User: The target is ribosome hibernation promoting factor: MQIQITGRHLEVTPALKQYVDEKLSKLDNHFDHIIAARVILSVEKGKQMAEAVINVPGTEFVAKSDSQDMYATIDMLQDKLDAQVRKHKQKLKDHRAERPEAEALMADDEVVDIDEER
The starting binder is a nanobody: QVQLVESGGGLVQAGGSLRLSCAASGSTNNINEMGWYRQAPGKERELVAAISPVGNTIYADSVKGRFTISRDNAKNTVYLQMNSLKPEDTAVYYCNFHGPQSETEDGFSETYWGKGTPVTVSS

Predicted starting complex, target first:
């Protein structure tokens, strides 16, 4: 995963970069073919804020977090993104395990492949 | 202005320990990140460890499990306990402080560097 990090009103130190890299690299373990990650770290009126957009084929995961400590904010950001990735991955598993029931589709041709029971 | 005073470096045999200290002098509030970097001859300066105001830490892979960073916010001081030292740890060690966060023109926090304290680990 390639991660682009931008700072607004703060210097992105090597420590912050390494922290973001380590925390977000765990998302690669859950989802193949992550196209890109963009992270913005910012400070405003004492709030340490982070936001990220994770691009994968066909969708995006977006999260925002803030706290009084940038490292903690990045931890919260990773937790929110991880939850989205797991939820998305579970949806994909559910669709593969279930065959679409015959539904009232307004289509010219209805073709339903019936494989195995599950 | 903030001045950083480092101490604790020196010569030590492999397997030994050293403890580095770095204190900030001058008027400064809300020091954000404190950290240690090192530069070996012929190499780029690299991160060793950093610590946030609330104690969250990050370490370079090469020192994980051997080095421990800590800070005393009341004294604006950062420490680096270096155990199980190896000849590869030989370098000049620099402390680095970031902050306070400024609301001036760019909003960037100020960055401070120490002069460095040499550490030599003999085989």
């Amino acid at each position: 995963m390639q991660i682009q990090i931008t700072g607004r009103h703060l210097e992105v130190t090597p420590a912050l970069k390494q922290y973001v890299d380590e925390k977000l690299s765990k998302l690669d373990n859950h989802f193949d073919h992550i196209i890109a990650a963009r992270v913005i770290l910012s400070v405003e009126k004492g709030k340490q804020m982070a936001e990220a957009v994770i691009n994968v084929p066909g969708t995006e995961f977006v999260a925002k977090s803030d706290s009084q400590d940038m490292y903690a904010t990045i931890d919260m950001l990773q937790d929110k993104l991880d939850a989205q990735v797991r939820k998305h991955k579970q949806k994909l598993k559910d669709h593969r395990a279930e065959r679409p029931e015959a539904e009232a589709l307004m289509a010219d041709d209805e073709v339903v492949d019936i494989d195995e029971e599950r | 202005q903030v001045q950083l005073v480092e101490s604790g470096g020196g010569l030590v045999q492999a397997g030994g320990s050293l403890r580095l200290s770095c204190a900030a002098s001058g008027s400064t509030n809300n020091i954000n990140e404190m950290g240690w970097y090192r530069q070996a001859p012929g190499k780029e300066r690299e991160l060793v460890a950093a610590i946030s105001p609330v104690g969250n830490t990050i370490y370079a892979d090469s020192v994980k499990g051997r080095f421990t960073i800590s800070r005393d916010n009341a004294k604006n001081t950062v420490y680096l306990q270096m155990n199980s030292l190896k000849p590869e740890d030989t370098a000049v060690y620099y402390c680095n402080f970031h902050g306070p966060q400024s609301e001036t023109e760019d909003g960037f926090s100020e960055t401070y560097w120490g002069k460095g304290t040499p550490v030599t680990v003999s085989s």
How does it sit?

Expert: Every structure and binding outcome here is computed rather than measured. Numbering runs sequentially along each chain, not by an antibody scheme.

In CDR1, the binder's Glu33 hydrogen-bonds to the target's Thr13 and Tyr71. CDR2 lies against target Asp69, Tyr71 and the helix bearing Ala15, Gln18, Tyr19 and Glu22. In CDR3, His98 rests on target Thr13, and Thr111 hydrogen-bonds to target Glu11. Framework Tyr37 and Leu47 also meet that helix, while Lys64 forms a salt bridge with its Glu22.

User: The first trial puts threonine in place of binder Ser52 and glycine in place of Asp106. Ser52 hydrogen-bonds to target Asp69 and rests on Tyr71; Asp106 grazes target His9. Would this be a step backward?

Expert: Yes, predicted binding worsens, and no reliable pose emerges. Threonine's extra methyl may crowd the site, or glycine may slacken CDR3; the effects cannot be separated.

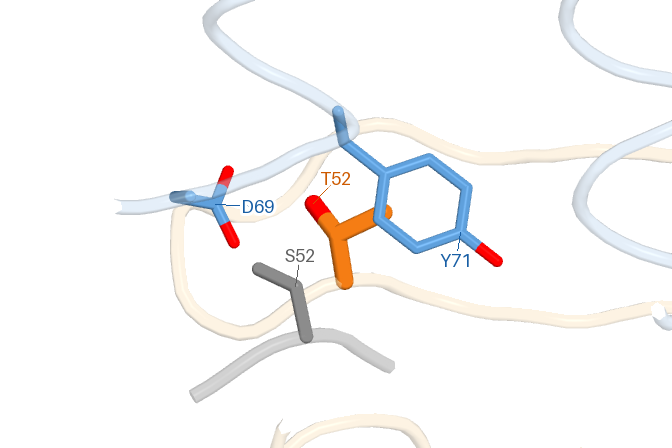
Threonine in place of Ser52 near Asp69 and Tyr71, with the old side chain gray, the new one orange and target residues blue. Here and below, any dashes link polar atoms that lie close in one sampled model; the text counts only contacts that most of the models share.

User: Next, valine replaces Glu33, partner of target Thr13 and Tyr71, and tyrosine replaces Asp106, beside target His9. Claim: this beats the starting design. Agree or disagree?

Expert: Disagree; it is predicted to bind far worse, with no dependable placement. Valine cannot make glutamate's hydrogen bonds, a likely cost, though the tyrosine may contribute.

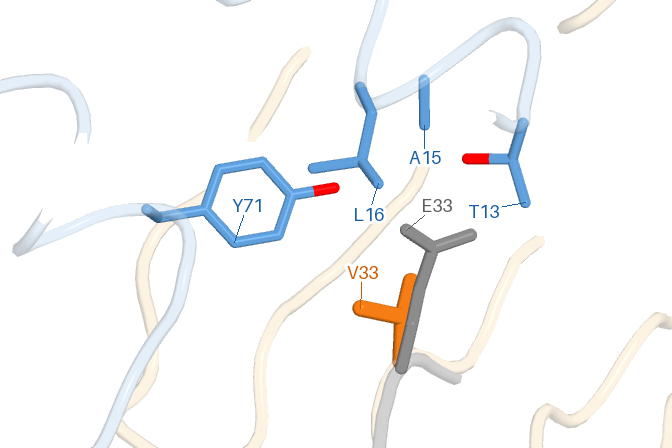
Valine in place of Glu33, with target Thr13, Ala15, Leu16 and Tyr71.

User: Is glycine in place of CDR2's Asn56, which lies against target Tyr71, expected to increase affinity?

Expert: Yes, an increase is expected, and this becomes the best design so far. Gly56 only brushes Tyr71, so the benefit may come from an easier backbone turn or less crowding.

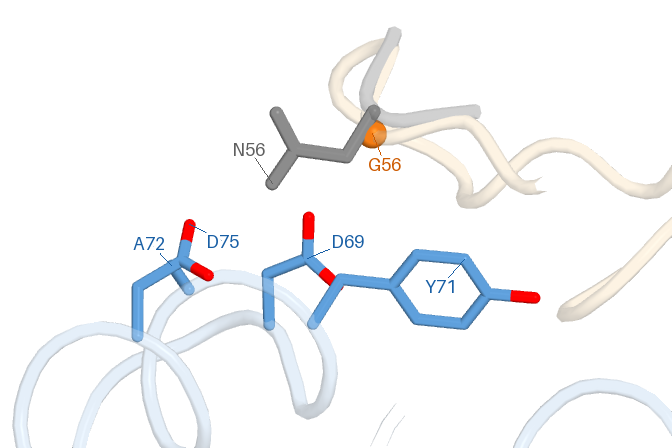
Glycine in place of Asn56, with target Asp69, Tyr71, Ala72 and Asp75.

User: Take histidine in place of Glu33, again by target Thr13 and Tyr71, and lysine in place of Glu103, which has no stable target contact. How well does that bind?

Expert: Probably far less well than the best design so far, and its pose is uncertain. Histidine probably cannot reproduce glutamate's hydrogen bonding, but the charge reversal at 103 could also matter.

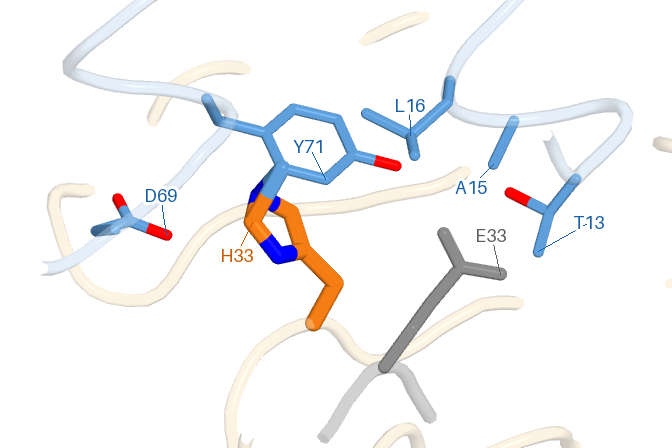
Histidine in place of Glu33, with target Thr13, Ala15, Leu16, Asp69 and Tyr71.

User: Binder Ala50 skims target Ala15 and Tyr71, and Gly56 skims Tyr71. Briefly: valine in place of Ala50, proline in place of Gly56, and binding?

Expert: They severely impair predicted binding, leaving no convincing pose. Valine adds bulk and proline restricts the backbone; either might distort CDR2.

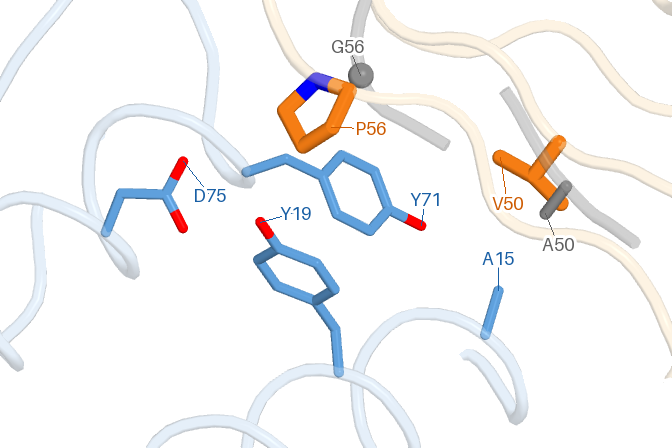
Proline in place of Gly56 and valine in place of Ala50, with target Ala15, Tyr19, Tyr71 and Asp75.

User: Would you expect arginine in place of Glu103, which stays off the target, to loosen the binder's hold?

Expert: Yes, the modelled hold loosens. Arginine finds no lasting partner either, so contacts do not explain it. Both positive replacements tried here appear in poorer designs, hinting at a charge effect.

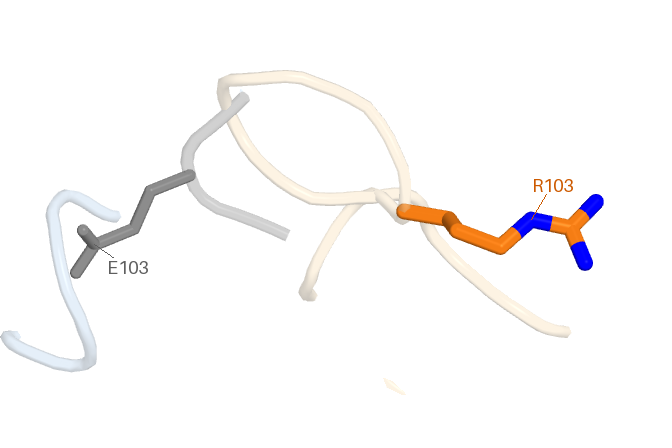
Arginine in place of Glu103, with the old binder laid onto the new pose and no target residue close enough to draw.

User: Binder Val54 rests against target Asp69. Would glycine in its place be a step backward?

Expert: No, a large predicted step forward, and the mutation is kept alongside Gly56. The backbone at 54 now hydrogen-bonds to Asp69. Valine, which branches close to the backbone, may have hindered the loop shape needed for that bond.

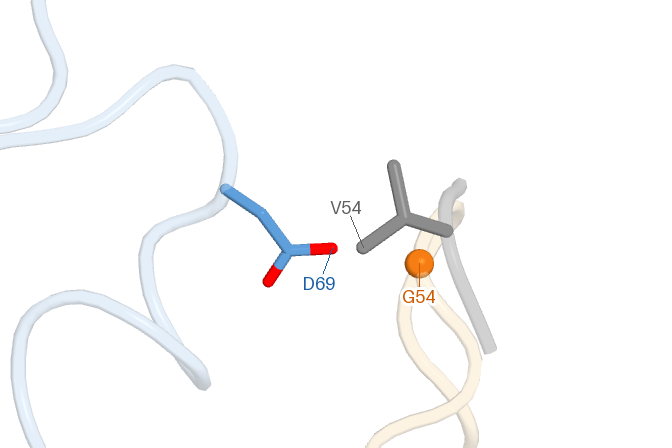
Glycine in place of Val54, with target Asp69.

User: Now valine replaces Ile58, which touches target Ala15, Gln18, Tyr19 and Glu22, and tyrosine replaces Phe108, which has no consistent contact. Claim: this beats the best design so far. Agree?

Expert: Agree, it is predicted to bind better, and both mutations carry forward. Val58 retains Ala15 and Gln18, Tyr108 makes no steady contact, and binder Asn32 gains a hydrogen bond to target Gln48. The binder may settle differently, but neither mutation can be credited alone.

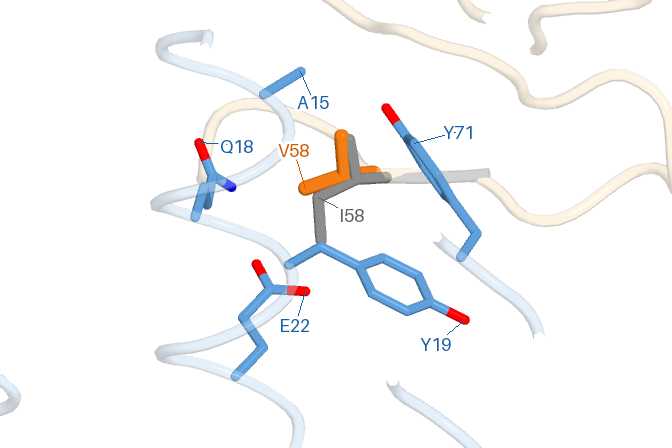
Valine in place of Ile58, with target Ala15, Gln18, Tyr19, Glu22 and Tyr71.

User: Is tyrosine in place of CDR2's Ile51, which does not steadily touch the target, expected to increase affinity?

Expert: No; a large decrease is expected. Tyrosine stays off the target too. This position usually faces the nanobody's core, so a large ring may disturb the support beneath CDR2.

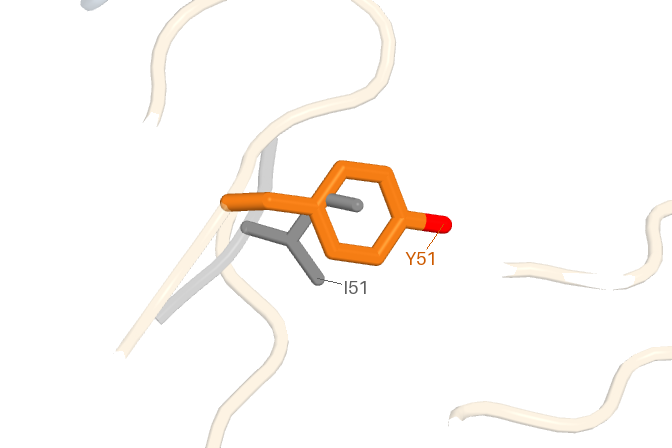
Tyrosine in place of Ile51, with no target residue close enough to draw.

User: After tyrosine in place of Ala50, which lightly touches target Ala15 and Tyr71, how well does the binder bind?

Expert: Probably far less well, with no trustworthy pose. This mutation comes alone and suggests there is little room here, which would also fit the earlier valine result.

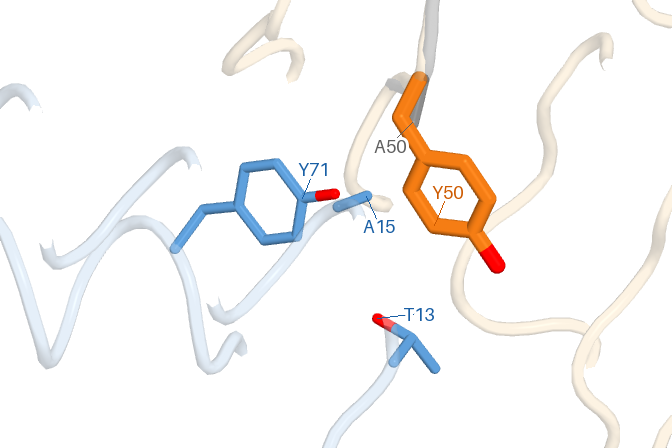
Tyrosine in place of Ala50, laid onto the earlier design's pose, with target Thr13, Ala15 and Tyr71.

User: Asp106 now has no regular target contact. Briefly: arginine in its place, and binding?

Expert: No appreciable predicted effect, so it is not kept. Arginine merely grazes target His9. This apparent tolerance points toward Ser52 and Glu33 in the earlier paired losses, without proving it.

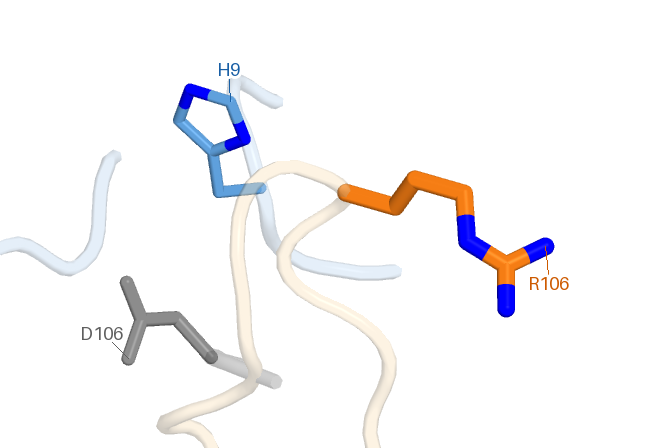
Arginine in place of Asp106 near target His9, with the old binder laid onto the new pose.

User: Binder Asn32 hydrogen-bonds to target Gln48, and Gly107 brushes His9. Would you expect isoleucine in place of Asn32, with threonine in place of Gly107, to loosen the hold?

Expert: No, the computed hold tightens, and both join the best design so far. Ile32 nestles against target Leu10 and Leu16, while Ile31's backbone takes over the bond to Gln48. Thr107 skims target His9 and Val43. Glu33 shifts its packing from Thr13 to Leu16, and Val58 reaches Tyr71. Covering the leucines with a nonpolar side chain plausibly helps, though threonine's share is unknown.

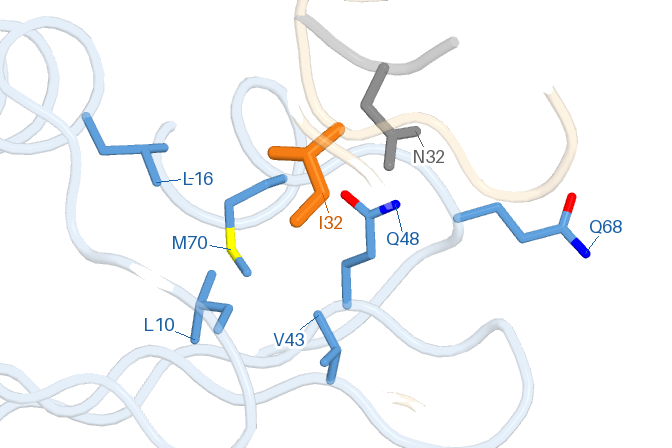
Isoleucine in place of Asn32, with target Leu10, Leu16, Val43, Gln48, Gln68 and Met70.

User: Binder Tyr59 hydrogen-bonds through its backbone to target Gln18. Would glutamine in its place be a step backward?

Expert: No, the prediction is more like standing still, so tyrosine stays. Glutamine keeps the backbone bond, which probably explains why the side chain matters little.

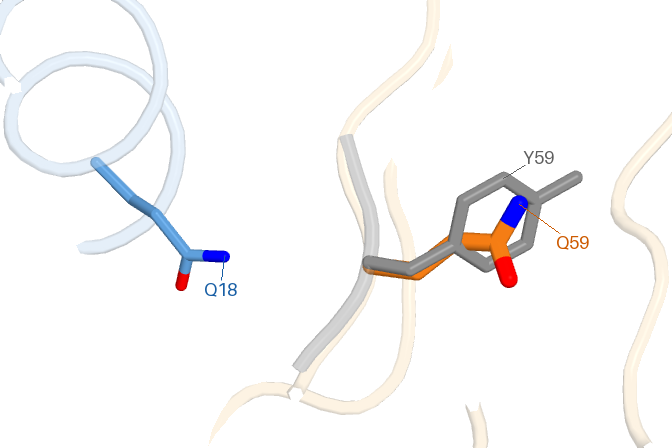
Glutamine in place of Tyr59, with target Gln18.

User: Valine replaces Ala50, beside target Ala15 and Tyr71, and histidine replaces Ser52, which bonds to Asp69 and touches Tyr71. Claim: this binds better. Agree?

Expert: Disagree; predicted binding is far worse. His52 keeps serine's contacts, Val50 presses on Ala15, Glu33 regains its packing on Thr13, and Pro100 meets target Leu10 and Val43. However, binder Ile31 loses Gln48, Ile32 loses Leu16, and Tyr108 loses a contact with His9. Added bulk at either position may tilt the binder.

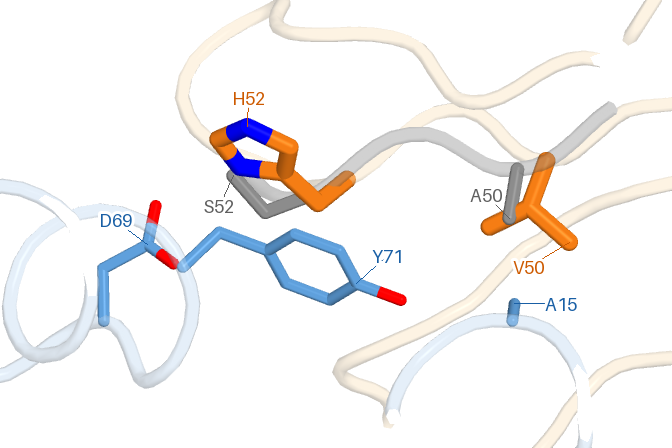
Histidine in place of Ser52 and valine in place of Ala50, with target Ala15, Asp69 and Tyr71.

User: Is arginine in place of Gly54, whose backbone bonds to target Asp69, expected to increase affinity?

Expert: No; essentially no change is expected, and glycine stays. Arginine preserves the bond and also lies against Asp69. The earlier gain therefore seems to reflect removing valine rather than a need for glycine.

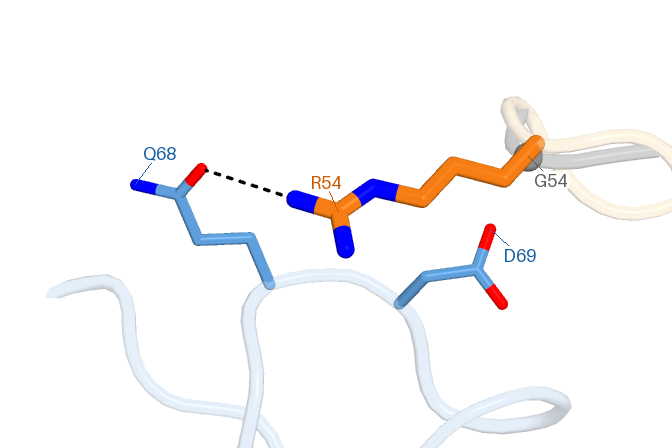
Arginine in place of Gly54, with target Gln68 and Asp69.

User: Ile31 and Gly54 bond through their backbones to target Gln48 and Asp69, respectively. After valine in place of Ile31 and tyrosine in place of Gly54, how well does it bind?

Expert: Probably about as well as before, so neither is adopted. Both bonds persist, and tyrosine leans on Asp69. Again, the backbone appears to do the work.

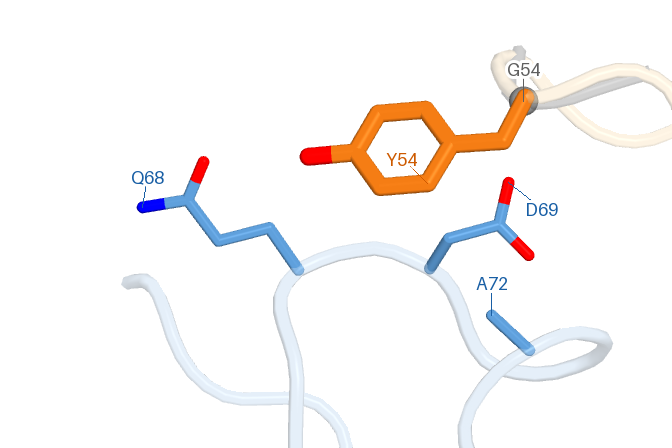
Tyrosine in place of Gly54, with target Gln68, Asp69 and Ala72.

User: CDR3's Ser109 pairs backbone to backbone with target His9 and Glu11 and touches Leu10. Briefly: phenylalanine in its place, and binding?

Expert: Little predicted effect, so serine stays. Phenylalanine keeps those contacts and reaches target Val43, while Ile32 gains Met70. Glu33 stops packing against Leu16, and Thr111 against Glu11, so gains and losses may cancel.

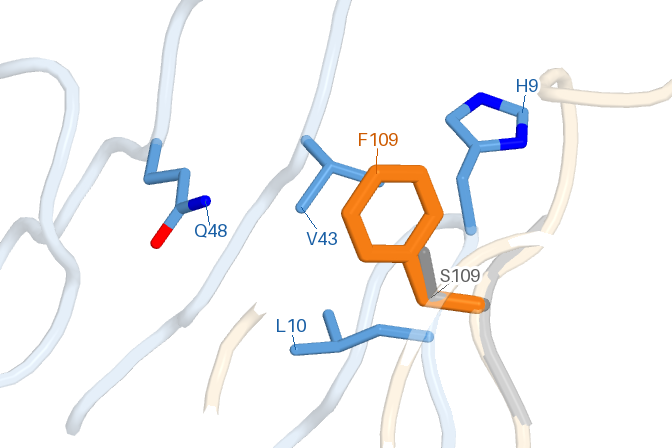
Phenylalanine in place of Ser109, with target His9, Leu10, Val43 and Gln48.

User: Which design is best overall?

Expert: The one carrying Ile32, Gly54, Gly56, Val58, Thr107 and Tyr108. It has a confidently modelled interface and is predicted to bind far better than the start: QVQLVESGGGLVQAGGSLRLSCAASGSTNNIIEMGWYRQAPGKERELVAAISPGGGTVYADSVKGRFTISRDNAKNTVYLQMNSLKPEDTAVYYCNFHGPQSETEDTYSETYWGKGTPVTVSS

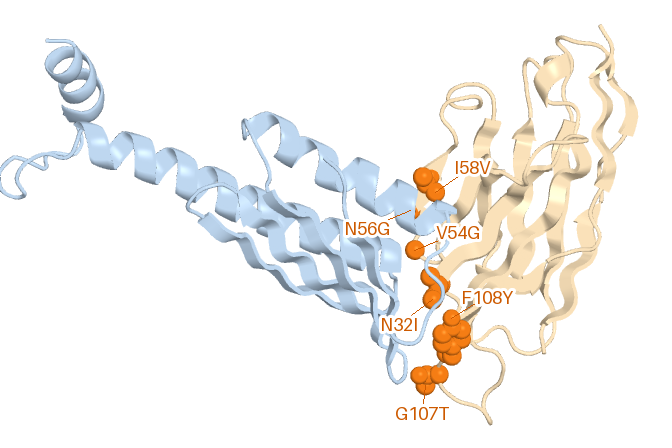
The final complex, with the target pale blue, the binder pale orange and side chains that differ from the start as orange spheres.

User: What does this target want from a binder?

Expert: The predictions favor keeping binder Glu33 to hydrogen-bond with target Thr13 and Tyr71, and a small hydroxyl at 52 for Asp69, though both were only changed in pairs. The best design also places nonpolar Ile32 against Leu10 and Leu16, and Val58 against Ala15, Gln18, Tyr19 and Tyr71. Its Tyr37, Leu47, Lys64, His98 and Thr111 supply contacts never tested by mutation.

Backbone bonds from binder positions 31, 54, 59 and 109 reach target Gln48, Asp69, Gln18 and the His9 to Glu11 loop, and they tolerate some side-chain variety. The predictions favor alanine at 50 and glycine at 56, and argue against bulk at 50, tyrosine at 51, valine at 54 and positive charge at 103.